Scientist: A single methionine on this target meets both CDR2 and CDR3 of the nanobody. The target is a bacterial protein containing a LAGLIDADG homing endonuclease domain.

Its sequence is: MTLGSFVRKRKYLFWSTKNYDGLSKEAVVEGILNYGDMNDVRELISLLGIQVVAKIFHEQTNRPRINYRPEVKNYFQLYFQKYA

The starting nanobody is: QVQLQESGGGLVQAGGSLRLSCAASGRTISTFTMGWYRQAPGKEREFVATILNGGLKDYADSVKGRFTISRDNAKNTVYLQMNSLKPEDTAVYYCAALDEIGDLLLLRRPSSWDYWGQGTQVTVSS

The predicted pose of the binder on its target:
Amino acid sequence: MTLGSFVRKRKYLFWSTKNYDGLSKEAVVEGILNYGDMNDVRELISLLGIQVVAKIFHEQTNRPRINYRPEVKNYFQLYFQKYA
Amino acid sequence: QVQLQESGGGLVQAGGSLRLSCAASGRTISTFTMGWYRQAPGKEREFVATILNGGLKDYADSVKGRFTISRDNAKNTVYLQMNSLKPEDTAVYYCAALDEIGDLLLLRRPSSWDYWGQGTQVTVSS
């Protein structure tokens, strides 16, 4: 499964773009961790690997402005600390 | 130590609705992963729904679209709203809790859970 095909199965999460193959890994991770269901998160981790997802998440949450809901940020900080 | 107590079960006609509650005591469950399982006579305990402390949810295919898991951390309680009930939903429903961050790949397994309630009977008549 490519990143583009992963995104195309989930158009409801990425409806603002018509270029699904052009979405960065960073944009996809942010969307899925914030708004995906548990199966979406499992498939994202399977696609990119937990180390890649964790690295992207840490970079995204180590900014002056963070685009994660607080409860989502807190959960995934603990999750990746334990499993990544 | 956490004690879980289910309530809200009963007899209902097919097409009806019930709301199950799982009240936790002993510890605050705001950081717990919570879940619902069910067991029909002669069958293995089966996964129904999970909710993480971050709000992520998972549902068995057989209940998706009909059942909704939710939590109220202020009341230390987890809920299962069951709509469009079918005779096949007849079972004892169990609340389960996990005190730690669980592996997302393993949360559907009953062995992944630390605490269990005593169960509440749901009977759906045709």
């Amino acid at each position: 499964m490519t990143l583009g095909s992963f995104v195309r199965k989930r158009k409801y999460l990425f409806w603002s773009t018509k270029n699904y193959d052009g979405l960065s890994k960073e944009a996809v991770v942010e969307g899925i961790l914030n708004y995906g269901d548990m199966n979406d998160v499992r498939e994202l981790i399977s696609l990119l690997g937990i180390q890649v997802v964790a690295k992207i998440f840490h970079e995204q949450t180590n900014r002056p402005r963070i685009n994660y809901r607080p409860e989502v940020k807190n959960y995934f900080q603990l999750y990746f600390q334990k499993y990544a | 130590q956490v004690q879980l107590q289910e309530s809200g079960g009963g007899l209902v006609q097919a097409g009806g609705s019930l709301r199950l509650s799982c009240a936790a005591s002993g510890r605050t469950i705001s950081t717990f992963t919570m879940g619902w399982y069910r067991q029909a006579p002669g069958k293995e305990r089966e996964f129904v729904a999970t909710i993480l402390n971050g709000g992520l949810k998972d549902y068995a295919d057989s209940v998706k679209g009909r059942f909704t898991i939710s939590r109220d951390n202020a009341k230390n309680t987890v809920y299962l709203q069951m709509n469009s009930l079918k005779p096949e939903d007849t079972a004892v429903y169990y609340c389960a809790a996990l005190d730690e961050i669980g592996d997302l790949l393993l949360l559907r397994r009953p062995s992944s859970w630390d605490y269990w309630g005593q169960g509440t009977q749901v009977t759906v008549s045709s």

How do they fit together?

Colleague: Every structure and binding outcome here comes from computation, with nothing measured. Numbering sequentially along each chain, without an antibody scheme, that methionine is M38. Binder residues T50, L52, D58 and L104 surround it, while CDR3 also reaches target R42 and the helix running from Y75 to Y83.

Scientist: Can I order D to T at binder position 103 without worrying about losing binding?

Colleague: No, binding is predicted to drop. D103 in CDR3 rests against target Y83 and hydrogen-bonds to it through the backbone. The threonine variant has no reliable pose, so its contacts cannot tell us why.

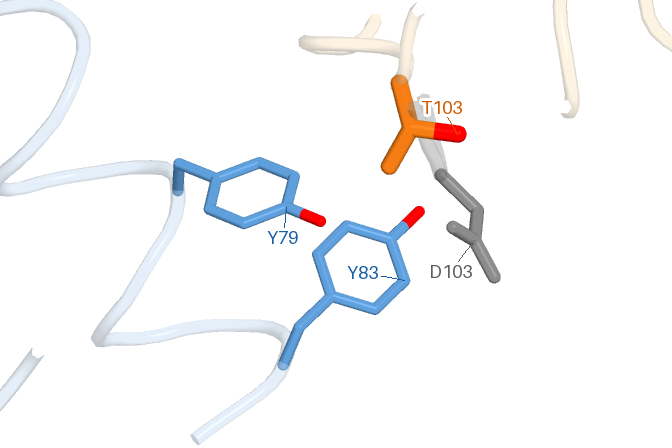
D to T at position 103, overlaid on the earlier pose near target Y79 and Y83, with the old side chain gray, the new one orange and target residues blue. Here and below, any dashes link polar atoms that lie close in one sampled model; the text goes by what most predictions agree on, which may be fewer bonds.

Scientist: Could D to L at position 103 weaken the interaction?

Colleague: Yes, it is expected to. Again the model cannot place the variant confidently, leaving the fate of the contact with target Y83 unknown. The working design keeps D103.

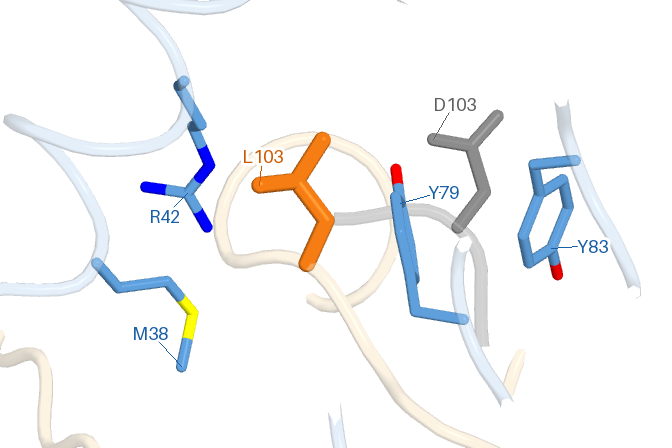
D to L at position 103, overlaid on the earlier pose near target M38, R42, Y79 and Y83.

Scientist: Would the binder bind better or worse after D to A at position 58?

Colleague: Worse, by the prediction. D58 in CDR2 touches target M38 and forms a salt bridge with R42. The variant's pose is uncertain, but alanine cannot supply that charge pair, which plausibly explains the drop.

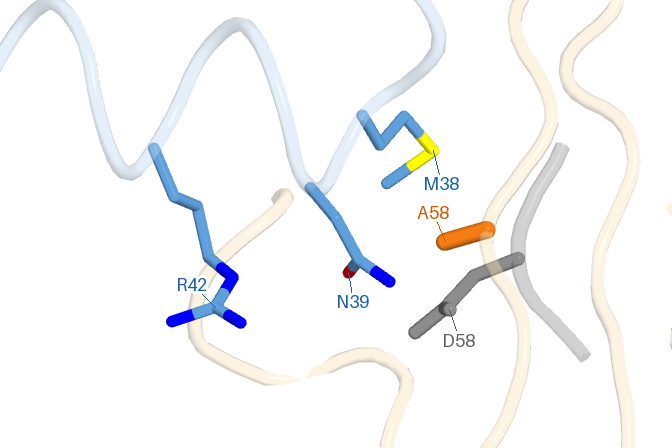
D to A at position 58, with target M38, N39 and R42.

Scientist: Can I safely order T to I at position 50 with L to G at position 104?

Colleague: No, predicted binding falls. T50 in CDR2 touches target M38, and L104 in CDR3 nestles among M38, V41 and Y79. No dependable pose emerges for the variant. Glycine removes a hydrophobic side chain and may loosen the loop, though this pair cannot assign blame.

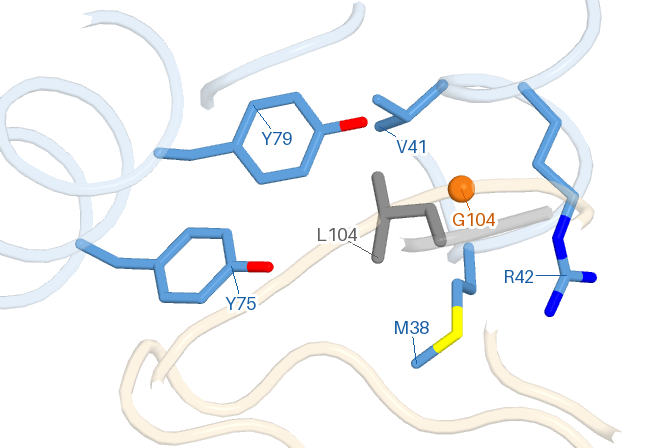
L to G at position 104, overlaid on the earlier pose near target M38, V41, R42 and Y79.

Scientist: Could L to F at position 105 weaken the interaction?

Colleague: Unlikely; it is predicted to strengthen it greatly. L105 in CDR3 lies against target R42 alone, whereas phenylalanine also reaches I45. The broad ring probably covers more of the arginine and its hydrophobic neighbor one helical turn away. F105 enters the working design.

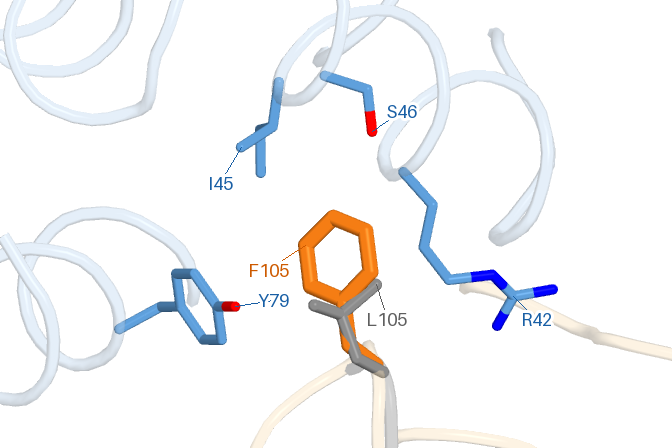
L to F at position 105, with target R42, I45, S46 and Y79.

Scientist: Is binding better or worse after L to I at position 104?

Colleague: Neither, it is modelled as similar. Isoleucine keeps the contacts with target M38, R42 and Y79 and adds V41, while binder I101 loses its packing against Y83. Either aliphatic shape seems to fit, and L104 stays.

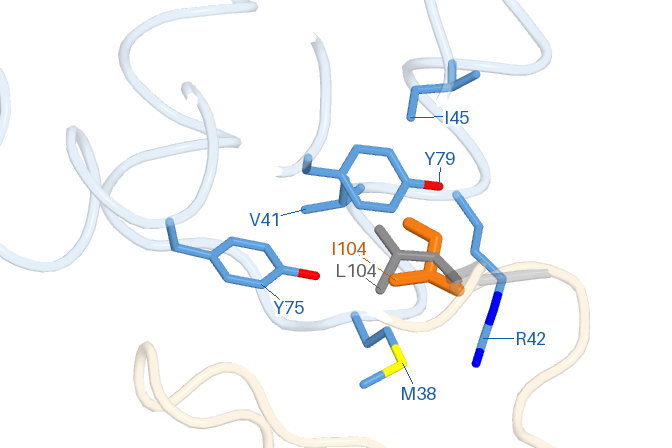
L to I at position 104, with target M38, V41, R42 and Y79.

Scientist: Can I order D to Y at position 58 with I to K at position 101 and keep the binding?

Colleague: No, expect a large drop. Tyrosine removes the charge that pairs with target R42. Lysine brings a charge to where I101, in CDR3, lies along target Y75, L78, Y79 and Y83. Either could hurt, and there is no trustworthy pose to consult.

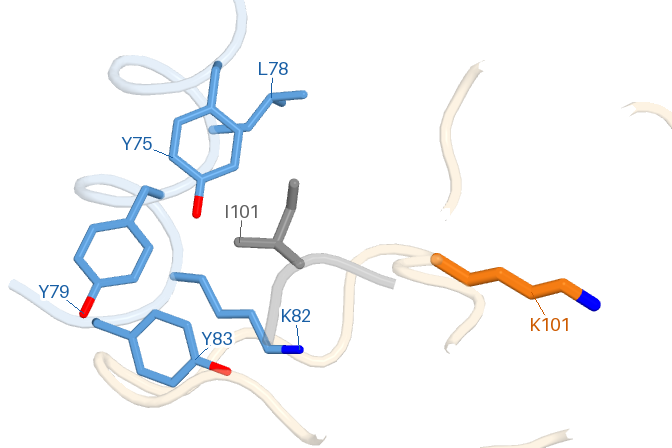
I to K at position 101, overlaid on the earlier pose near target Y75, L78, Y79, K82 and Y83.

Scientist: Could N to L at position 53 with F to D at position 105 weaken the interaction?

Colleague: Yes, the prediction is weaker. Position 53 in CDR2 only grazes target Y75 either way. D105 gains a salt bridge with R42, but the ring's packing on R42 and I45 goes, as does binder L104's backbone hydrogen bond to R42. Covering this surface may matter more than pairing its charge, although the edits are not separated.

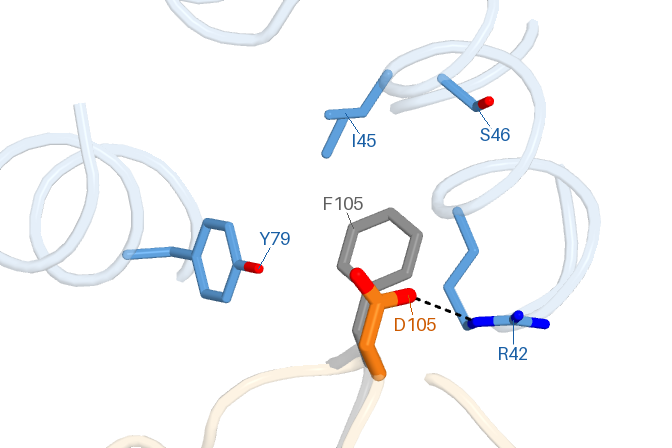
F to D at position 105, with target R42, I45, S46 and Y79.

Scientist: Better or worse after L to M at position 56 with W to Y at position 113?

Colleague: Better, as computed, and both join the working design. M56 in CDR2 meets target D37, M38, V41 and F76, just as leucine does. Position 113 in CDR3 has no lasting target contact with either residue. Binder I101 and L104 actually lose packing against Y83 and M38, respectively, so the contacts do not explain the gain.

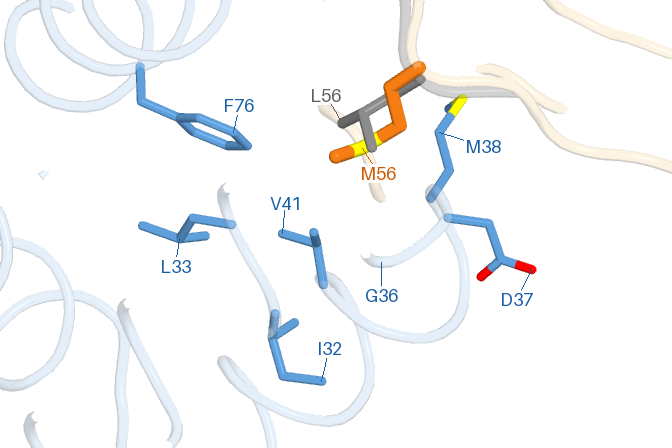
L to M at position 56, with target D37, M38, V41 and F76.

Scientist: Can I order G to F at position 54 without losing binding?

Colleague: Yes, predicted binding improves. Glycine in CDR2 merely brushes target E71 and Y75, while phenylalanine settles against E71, V72, Y75 and F76, apparently filling unused space. Binder L104 regains M38 and adds a backbone hydrogen bond to Y79, though binder K64 loses a salt bridge with D37 and L107 slips away from M38. F54 is carried forward.

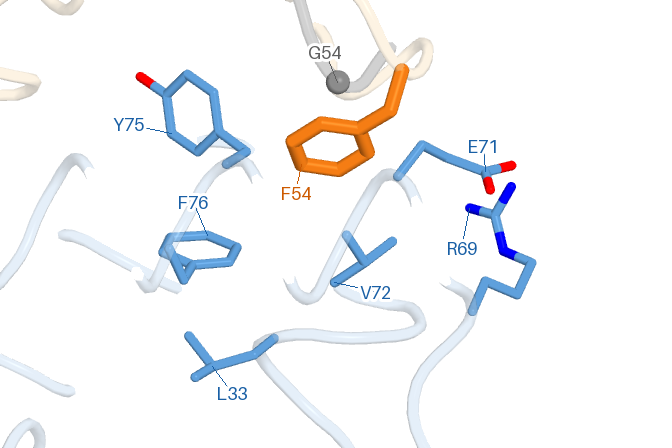
G to F at position 54, with target E71, V72, Y75 and F76.

Scientist: Could D to W at position 58 with L to Y at position 104 weaken the interaction?

Colleague: Yes, severely in the model. W58 adds target N39, and Y104 adds Y75 and F76, but R42 loses both the salt bridge from 58 and the backbone hydrogen bond from 104. The backbone bond to Y79 also goes. Extra bulk seems a poor trade for those polar links.

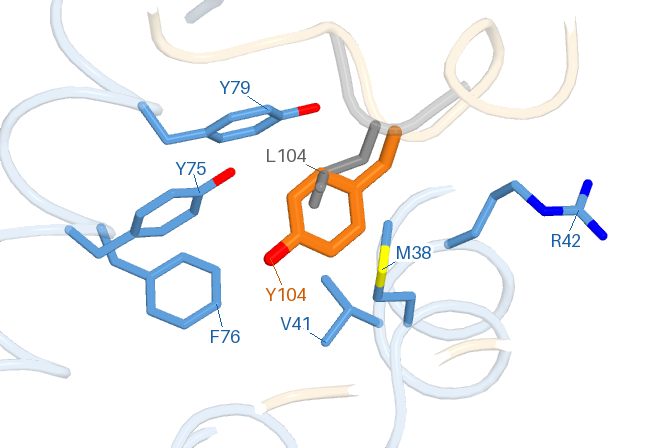
L to Y at position 104, with target M38, V41, R42, Y75, F76 and Y79.

Scientist: Would it bind better or worse after L to M at position 52 with M to I at position 56?

Colleague: Much worse, the prediction says. Position 52 in CDR2 still touches target M38 and Y75, but I56 no longer reaches V41 and F76. Leucine and methionine both do, so branching next to the backbone may be the trouble. The edit at 52 could also contribute.

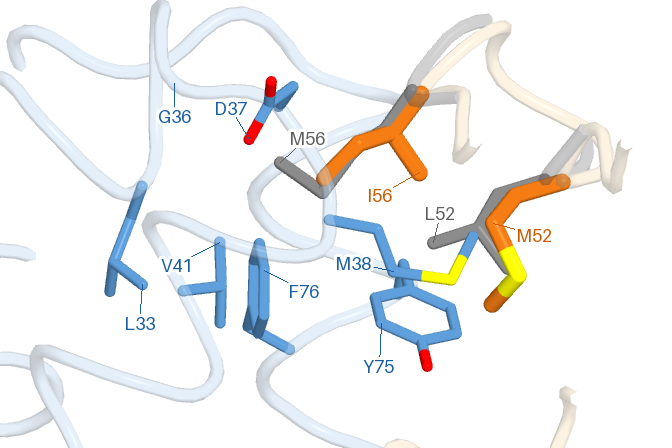
M to I at position 56 and L to M at position 52, with target D37, M38, V41, Y75 and F76.

Scientist: Can I order F to V at position 54 with D to E at position 58 without worry?

Colleague: No, binding is expected to decline. Valine loses target F76, and binder M56 and L104 both come off M38, although E58 preserves the salt bridge with R42. The smaller hydrophobe, the longer acid or both may disturb the fit.

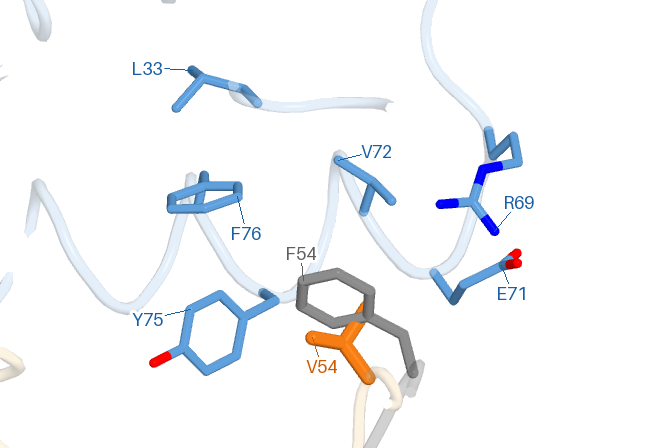
F to V at position 54, with target E71, V72, Y75 and F76.

Scientist: Could D to L at position 103 weaken the present working design?

Colleague: Unlikely; predicted binding stays similar. Leucine keeps both the packing and the backbone hydrogen bond with target Y83, neither of which requires an acid. The same edit hurts the starting design, so perhaps the improved interface makes this position more forgiving. D103 remains.

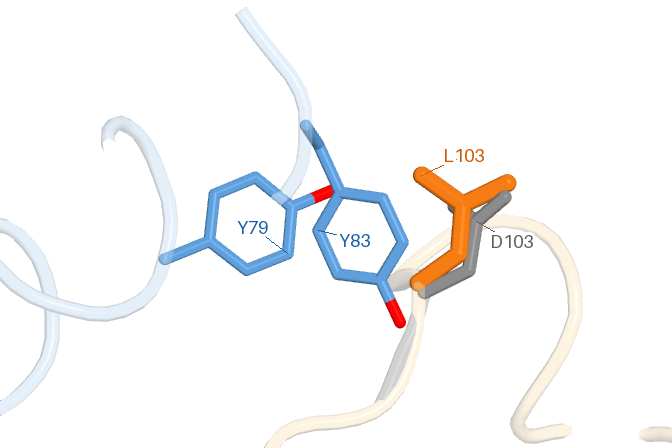
D to L at position 103, with target Y79 and Y83.

Scientist: Better or worse after T to I at position 50 alone?

Colleague: Neither, in the model. Both residues touch target M38, and T50 stays. That points toward the glycine at 104 as the problem in the earlier pair, although the background has since changed.

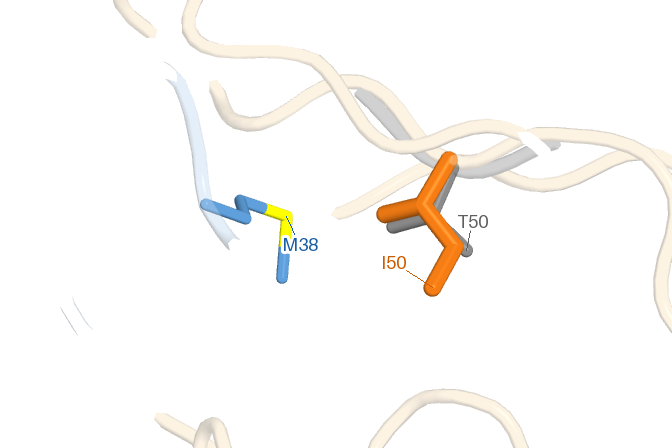
T to I at position 50, with target M38.

Scientist: Can I order G to V at position 102 without sacrificing binding?

Colleague: Yes, it is predicted to hold steady. Either residue at this CDR3 position only skims target Y75, Y79 and Y83. Binder D103 gains a hydrogen bond to Y79, perhaps offsetting the loss of binder E100's salt bridge with K82 and I101's backbone bond to Y83. The working design keeps glycine.

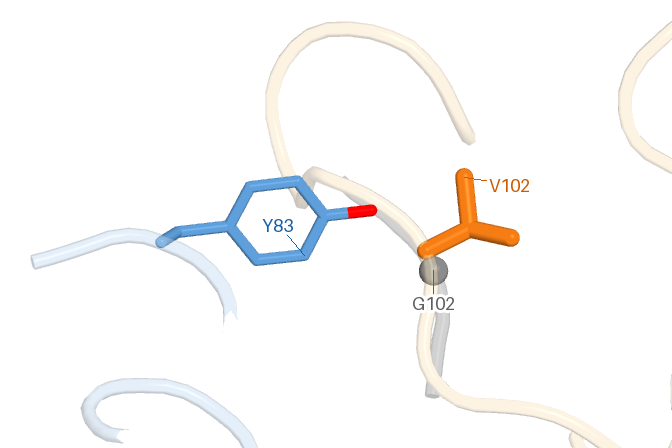
G to V at position 102, with target Y83.

Scientist: Could L to V at position 52 with I to L at position 101 weaken the interaction?

Colleague: Unlikely; expect little change. V52 keeps target Y75 but loses M38. L101 still lies along Y75, L78 and Y79, without the backbone bonds to K82 and Y83. Binder L107 now meets M38 and D103 bonds to Y79, which may compensate. Neither edit is kept.

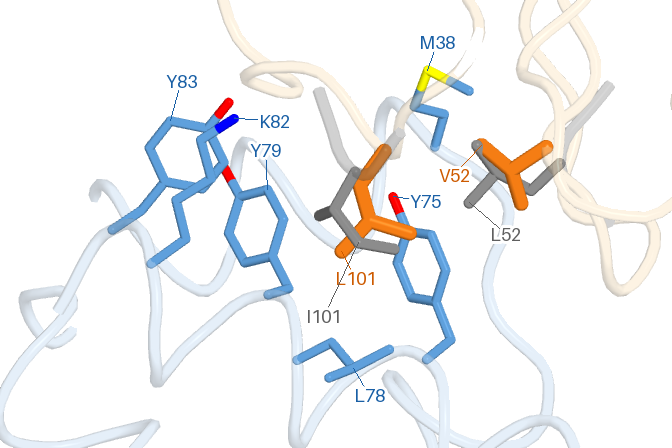
I to L at position 101 and L to V at position 52, with target M38, Y75, L78 and Y79.

Scientist: Would binding be better or worse after L to N at position 107?

Colleague: Neither, it is computed to be about the same. L107 in CDR3 hardly reaches target M38, while asparagine hydrogen-bonds to R42. Such a bond may do little more than replace one with water. L107 stays.

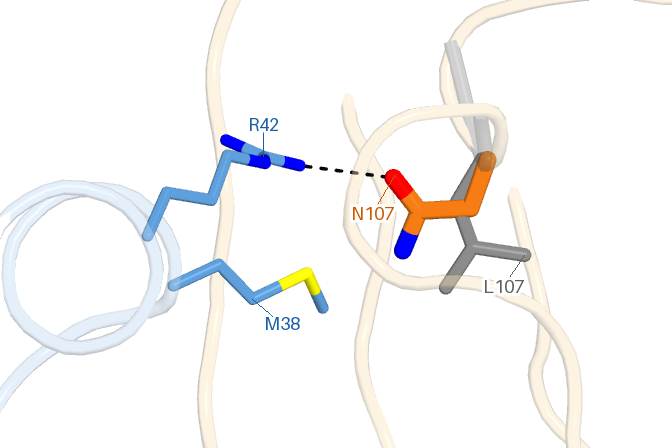
L to N at position 107, with target M38 and R42.

Scientist: Can I order N to I at position 53 with D to K at position 103 without losing binding?

Colleague: No, modelled binding drops. I53 sits more closely against target Y75, and K103 retains the contacts with Y83, so the contacts offer no clear cause. Positive charge may be unwelcome at a site bearing R42 and K82, but neither edit is isolated.

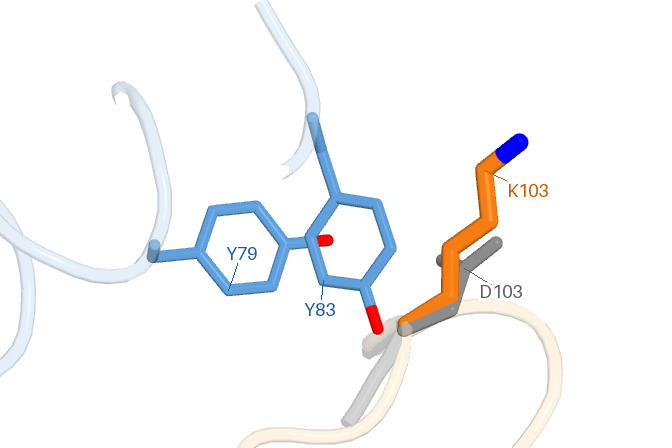
D to K at position 103, with target Y79 and Y83.

Scientist: Which design comes out best overall?

Colleague: The one carrying G to F at position 54, L to M at position 56, L to F at position 105 and W to Y at position 113. It is predicted to bind far better than the start, with a confidently modelled interface.

Its sequence is: QVQLQESGGGLVQAGGSLRLSCAASGRTISTFTMGWYRQAPGKEREFVATILNFGMKDYADSVKGRFTISRDNAKNTVYLQMNSLKPEDTAVYYCAALDEIGDLFLLRRPSSYDYWGQGTQVTVSS

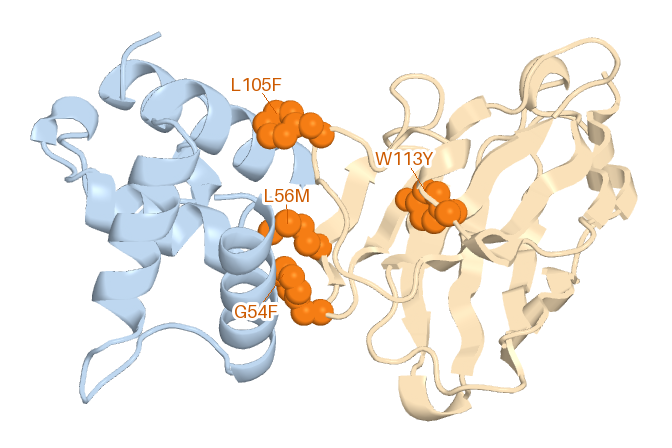
The whole final complex, with the target pale blue, the binder pale orange and side chains that differ from the start as orange spheres.

Scientist: So what does this target want from a binder?

Colleague: The predictions favor hydrophobic cover over two helical stretches, held by a few polar links. In CDR2, that means an aromatic ring at 54 against target V72, Y75 and F76, and a flexible hydrophobe at 56 that reaches V41 and F76. Binder K57 pairs its backbone with that of M38, and aspartate at 58 meets R42.

In CDR3, they favor leucine or isoleucine at 101 and 104, beside target Y79, and phenylalanine at 105 across R42 and I45. Binder positions 50, 102 and 107 tolerate the single edits made there, while tolerance at 103 depends on the rest of the design.

They argue against removing the acid at 58. More tentatively, since these come from paired edits, they disfavor valine at 54, isoleucine at 56, lysine at 101 or 103, glycine or tyrosine at 104, and an acid in place of the ring at 105.